Side-chain replacements in a minibinder against an HNH endonuclease

The starting design was a helical minibinder of 85 residues, set against an HNH endonuclease from Bacteroidales. All structures and effects described here came from computation, not measurement.

Target sequence: MAYFIKNLQEGSRPAPIGYSSWIDYWERKTGRNAPKCHKTGCYEFATDGAHVQLEYGWDEWYIVPLCHKCNMQRGQSFVVEGPLVPVNPNNSIRW

Starting design: DLYTKMSLDELKEMLEEVKNGTPGIAMASMVTLLENMGSEEAKKLLEEALKMHEKMKNDPKLRKKFKKFVIEFIEAVIKDKEKNQ

The two are predicted to dock like this:
Amino acid sequence: MAYFIKNLQEGSRPAPIGYSSWIDYWERKTGRNAPKCHKTGCYEFATDGAHVQLEYGWDEWYIVPLCHKCNMQRGQSFVVEGPLVPVNPNNSIRW
Amino acid sequence: DLYTKMSLDELKEMLEEVKNGTPGIAMASMVTLLENMGSEEAKKLLEEALKMHEKMKNDPKLRKKFKKFVIEFIEAVIKDKEKNQ
């Protein structure tokens, strides 16, 4: 499914203990292989596990695979293909 | 009127993502679905959902009710589309 996201992440945090990268985190949580960039219309390989928020969501953060060029489009909103993997929220909104 | 440009396959995928997702996924999905419906009733419902967005920020009970509403709404849209095939 496609999602309208905002790319506001300024820096990256290390992946959680037990994961080699944020892409590894995304792959293991989704059960999918290392994907192409998820930005609609992009044909590059994904190199970054980007931290994004939903345009019409709340304060939750999600991981989505992006190429480096798309991940560097900070302060922009664009459409990506899911799935989006929630970052483990210490104080995020929960069900 | 429950007409949408979204395909039946797209709607079924959306339903699964919402059922298994966060409240934020439900909100994003509702906006997407309503933007693809085009009726005046859908425009009004979108405006109401956006007004409720801030109220839901610190109200987990309201977010849970909203997710249930979104699931039922998507299911109704799917049933309408199947009926017209």

The binder's first helix lay against the target's Met1 and Tyr3. Its second covered the target's strand residues Tyr3, Leu54 and Tyr62, its third ran along the target loop bearing Tyr56, Gly57 and Trp58, and its fourth reached the target's Trp58, Ile93 and Trp95. Each trial altered the template, meaning the best design up to that point.

1. In comparison to the template, the binder carrying aspartate in place of both Glu17 and Gly21 showed a loss of predicted affinity. Asp17, in helix 1, kept the hydrogen bond to the target's Tyr3 but no longer rested on Met1, perhaps because it is shorter. Loop position 21 kept its backbone hydrogen bond to the target's Trp95. Neither replacement was retained.

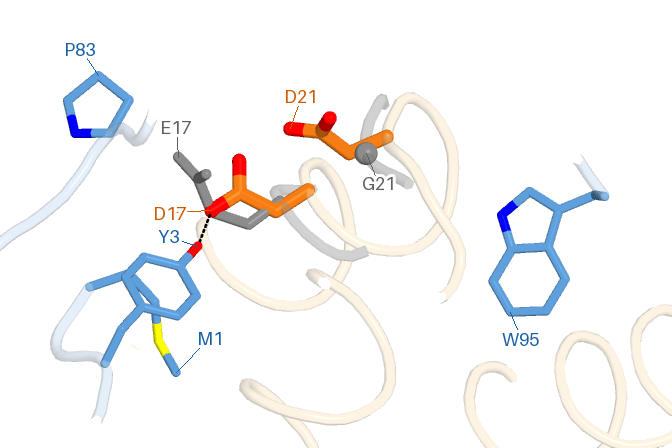
Aspartate in place of Glu17 and Gly21, with old side chains gray, new ones orange, and target Met1, Tyr3, Pro83 and Trp95 blue. Throughout, dashed lines are the polar contacts of just the one model drawn; some don't hold up in repeat predictions, and the text doesn't count them.

2. Introduced together, serine in place of Ala28 and arginine in place of His53 improved the predicted affinity. Ser28, in helix 2, sat against the target's Leu54 as alanine had. Arg53, in helix 3, preserved histidine's hydrogen bonds to the target loop and its contact with Trp58, while its long side chain lay against Tyr56 instead of Gly57. Either replacement could have been responsible, and both entered the template.

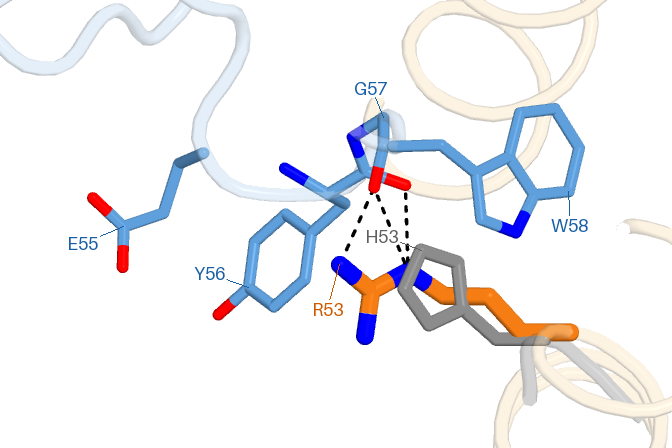
Arginine in place of His53, with target Glu55, Tyr56, Gly57 and Trp58.

3. Bearing histidine in place of Ser29, the binder was predicted to bind less strongly. In helix 2, serine had only grazed the target's Met1 and Tyr3. Histidine pressed against both, but the binder's Glu13 lost its hydrogen bond to the Met1 backbone, suggesting that the ring crowded this corner. Serine stayed.

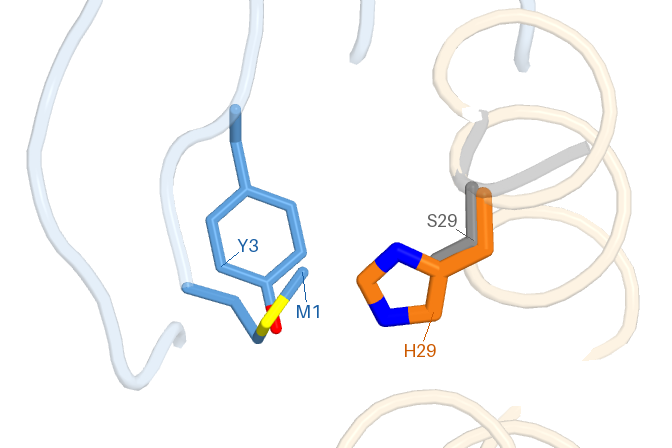
Histidine in place of Ser29, with target Met1 and Tyr3.

4. Relative to the template, the binder carrying histidine in place of Asp80 showed a gain in predicted affinity. Neither residue, in helix 4, made lasting contact with the target, so any effect was presumably indirect. The binder's Arg63 gained contact with the target's Trp58 and a salt bridge to Asp59, while binder residues Gly21 and Pro23 gave up contacts. His80 was carried forward.

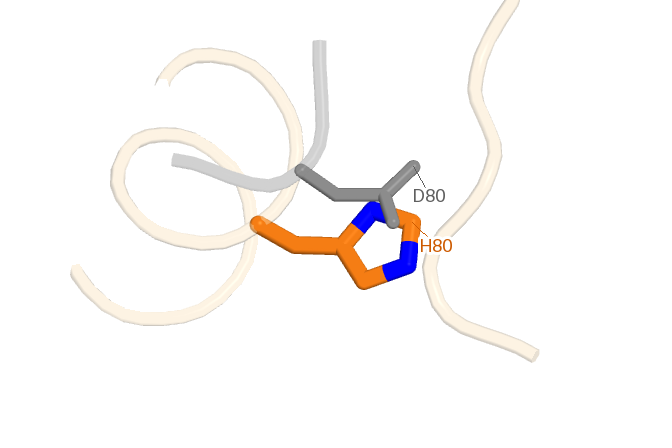
Histidine in place of Asp80, with no target residue near enough to draw.

5. Glycine in place of Arg53 and leucine in place of Met56 gave a severely compromised predicted affinity. Leu56, in helix 3, still touched the target's Trp58. Glycine, lacking a side chain, lost arginine's packing and its hydrogen bonds to the target's Tyr56 and Gly57 backbone, a plausible cost. The binder's Arg63 also lost its bridge to the target's Asp59. The pair was dropped.

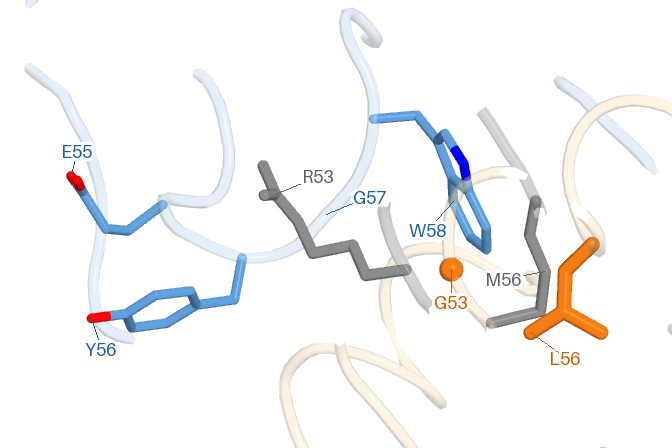
Glycine in place of Arg53 and leucine in place of Met56, with target Glu55 through Trp58.

6. With asparagine in place of Lys5, the binder was predicted to bind much less strongly. This loop position had no stable target contact before or after, so nothing local explained the result. Elsewhere, the rearrangement of trial 4 reversed, and the binder's Arg63 let go of the target's Trp58 and Asp59. Lysine stayed.

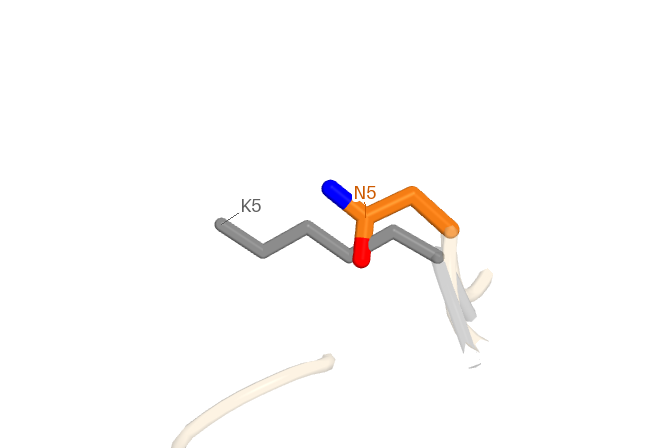
Asparagine in place of Lys5, with no target residue near enough to draw.

7. Compared with the template, the binder carrying arginine in place of Glu17 and phenylalanine in place of Arg53 showed a large loss of predicted affinity. It could not be placed reliably on the target, leaving its contacts unknown. Glu17 had hydrogen-bonded to the target's Tyr3, and Arg53 to the target loop's backbone. Reversing one charge and removing the other side chain's donors may have disturbed both sites. Neither replacement was kept.

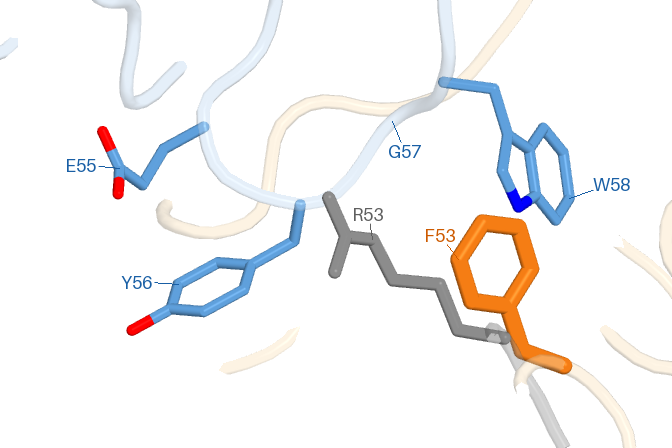
Phenylalanine in place of Arg53, laid onto the template's pose, with target Glu55 through Trp58.

8. Introduced together, valine in place of Ser28 and arginine in place of Lys57 sharply reduced the computed affinity. Valine still met the target's Leu54. Arg57, in helix 3, leaned on the target's Trp58 and paired with Asp59, but the binder's Arg63 lost those same partners. One salt bridge had replaced another, and the template stood.

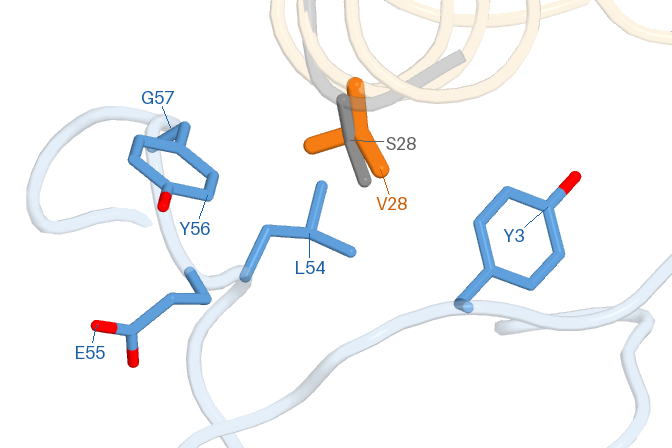
Valine in place of Ser28, with target Tyr3 and Leu54 through Gly57.

9. Bearing leucine in place of Lys57 and serine in place of Arg63, the binder was expected to bind far more weakly. Both new residues touched the target's Trp58, but serine could not reproduce arginine's salt bridges to Asp59 and Glu60. Removing positive charge beside these acidic target residues probably contributed. Both replacements were discarded.

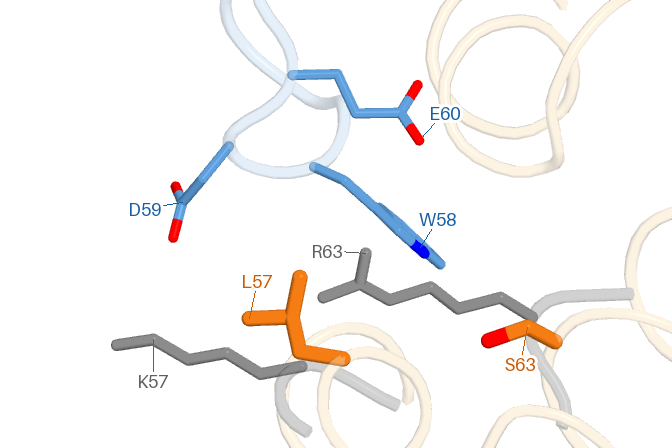
Serine in place of Arg63 and leucine in place of Lys57, with target Trp58, Asp59 and Glu60.

10. Against the template, the binder carrying alanine in place of Pro23 showed a steep fall in predicted affinity. Proline had only brushed the target's Trp58, and alanine brushed Trp95 instead. The binder shifted, however, separating its Thr22 from the target's Pro86 and its Arg63 from the target's Asp59. Proline, whose rigid ring may position the start of helix 2, was retained.

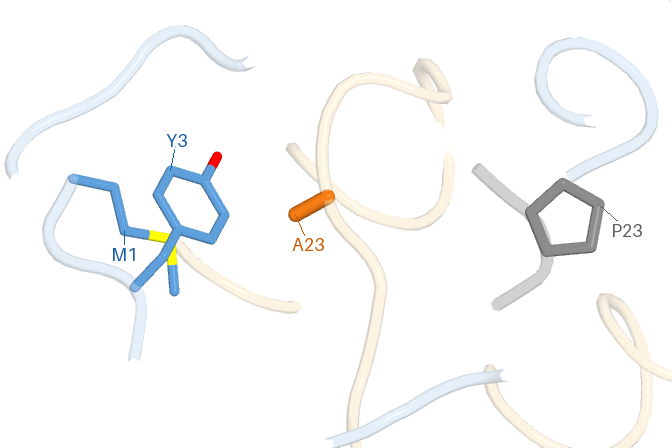
Alanine in place of Pro23, with the old binder laid onto the new pose, and target Met1 and Tyr3.

11. Glutamate in place of Ile25 and phenylalanine in place of Arg53 left the predicted affinity badly compromised. No dependable binding arrangement emerged. Ile25, in helix 2, had nestled among the target's Tyr3, Leu54, Tyr62 and Leu84, a hydrophobic patch likely to resist a buried charge. Phe53 had also featured in trial 7, so glutamate could not be blamed alone. The template was unchanged.

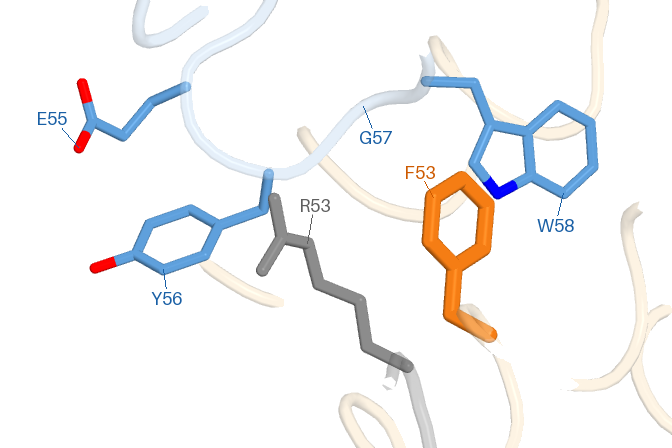
Phenylalanine in place of Arg53, with target Glu55 through Trp58.

12. With alanine in place of Gly24 and leucine in place of Arg63, the binder was predicted to bind much less tightly. Ala24, in helix 2, met the target's Trp58, which the binder's Met27 ceased to touch. Leu63 lay against the target's Trp95 and offered no charge to Asp59 or Glu60, a likely cost shared with trial 9. Neither was adopted.

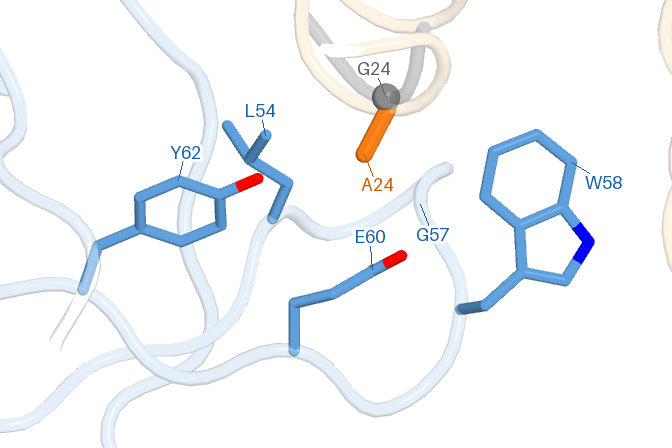
Alanine in place of Gly24, with target Leu54, Gly57, Trp58, Glu60 and Tyr62.

13. In comparison to the template, the binder carrying tryptophan in place of Glu13 and methionine in place of Ile25 showed a large loss of modelled affinity. Trp13, in helix 1, touched the target's Met1 without glutamate's hydrogen bond. Met25 kept the target's Tyr62 and Leu84 but lost Tyr3 and Leu54, suggesting that branched isoleucine fitted the patch better. Both were set aside.

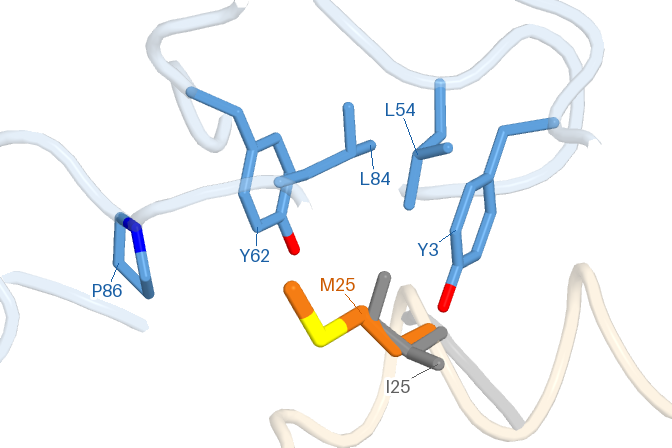
Methionine in place of Ile25, with target Tyr3, Leu54, Tyr62, Leu84 and Pro86.

14. Introduced alone, arginine in place of Lys57 lowered the predicted affinity. Where lysine had skimmed the target's Trp58, arginine engaged Trp58, Ile93 and Asp59, again apparently at the expense of the binder's Arg63. The loss was smaller than in trial 8, implying that valine at binder position 28 had done additional harm there. Lysine stayed.

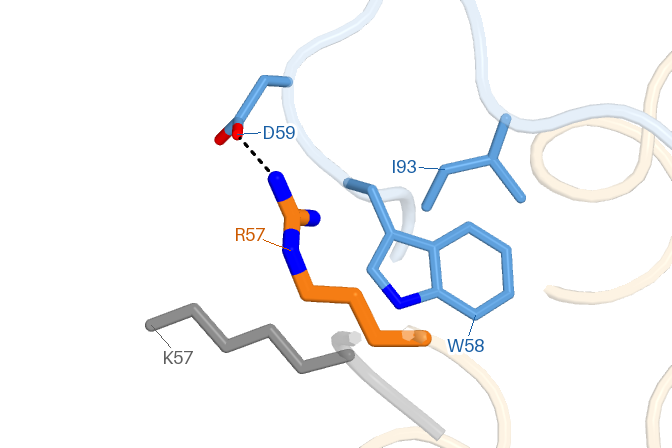
Arginine in place of Lys57, with target Trp58, Asp59 and Ile93.

15. Bearing tryptophan in place of Gly24, the binder was predicted to bind far less strongly. Its position on the target became uncertain. Glycine had sat just within reach of the target's Leu54, Gly57, Trp58, Glu60 and Tyr62, an enclosure probably too tight for a bulky ring. Glycine was kept.

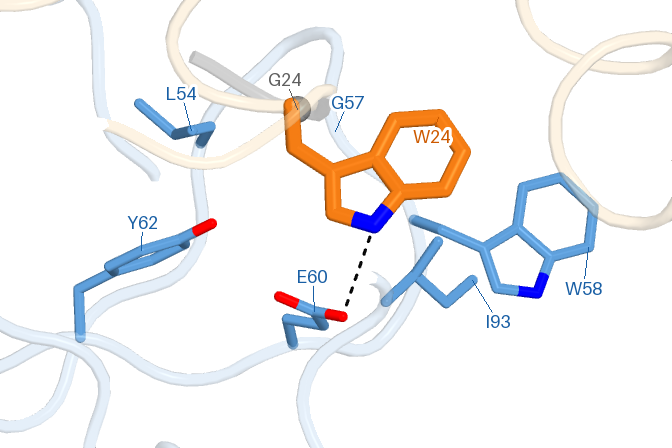
Tryptophan in place of Gly24, with target Leu54, Gly57, Trp58, Glu60, Tyr62 and Ile93.

16. Relative to the template, the binder carrying proline in place of Thr22 showed essentially no change in predicted affinity. This loop residue stayed against the target's Pro86 and exchanged a hydrogen bond to Tyr62 for packing against it, apparently an even trade. The template kept threonine.

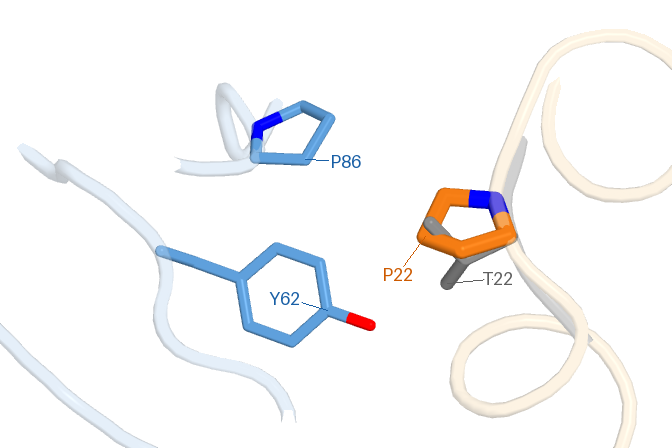
Proline in place of Thr22, with target Tyr62 and Pro86.

17. Together, isoleucine in place of Glu13 and tryptophan in place of Pro23 gave a greatly reduced predicted affinity. Ile13 lost the hydrogen bond to the target's Met1 and scarcely reached it. Trp23 spread over the target's Gly57, Trp58 and Trp95, but the binder's Met27 and Arg53 lost their hold on Trp58, as though displaced. Neither replacement went forward.

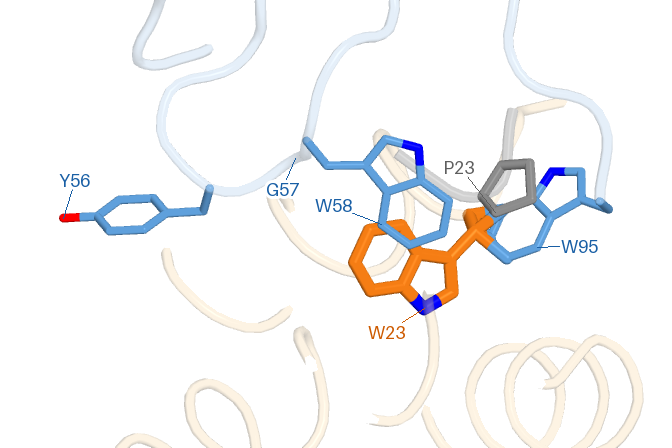
Tryptophan in place of Pro23, with target Tyr56, Gly57, Trp58 and Trp95.

18. With proline in place of Glu47 and alanine in place of Met56, the binder was predicted to bind more strongly. Both lay in helix 3. Position 47 made no persistent target contact in either form, and alanine touched the target's Trp58 as methionine had. A smaller side chain may have eased the fit, but the contacts did not explain the gain. Both joined the template.

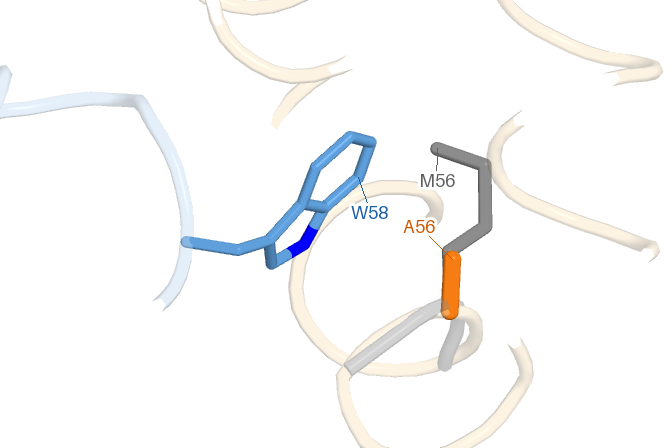
Alanine in place of Met56, with target Trp58.

The best design came from trial 18 and carried Ser28, Pro47, Arg53, Ala56 and His80. Its predicted affinity was far better than the starting design's, and its interface was modelled with confidence.

Final design: DLYTKMSLDELKEMLEEVKNGTPGIAMSSMVTLLENMGSEEAKKLLPEALKMREKAKNDPKLRKKFKKFVIEFIEAVIKHKEKNQ

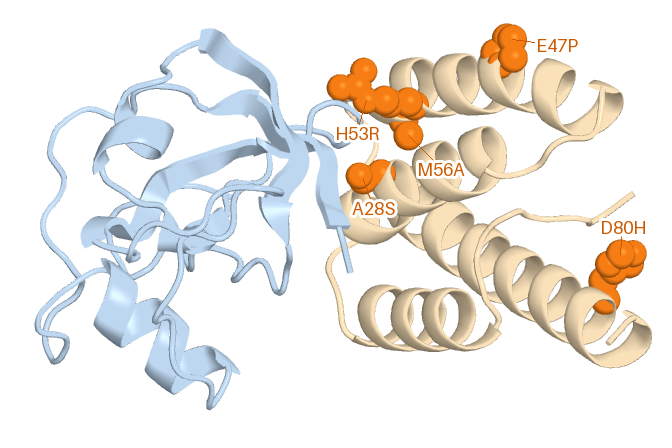
The whole final complex, with the target pale blue, the binder pale orange, and side chains that differ from the start as orange spheres.

The predictions favor a binder that holds the target's loop from Glu55 to Glu60 with both polar and nonpolar contacts. Arginine at binder position 53 bonded to that loop's backbone, despite the like charge of the target's nearby Lys6, and arginine at 63 paired with the target's Asp59 and Glu60, although neither position was varied alone. The binder's Met27 and Ala56 met the target's Trp58, while its Val31 and Leu50 met the target's Tyr56.

Elsewhere on the binder, they favor proline at 23, glycine at 24, a branched hydrophobic side chain at 25 and small residues at 28 and 29. Glutamates at 13 and 17 suited the target's Met1 and Tyr3, and binder position 22 accepted threonine or proline. The predictions argue against adding bulk at the start of helix 2, burying charge in the hydrophobic patch, removing the arginine at 53 or 63, or placing a competing arginine at 57.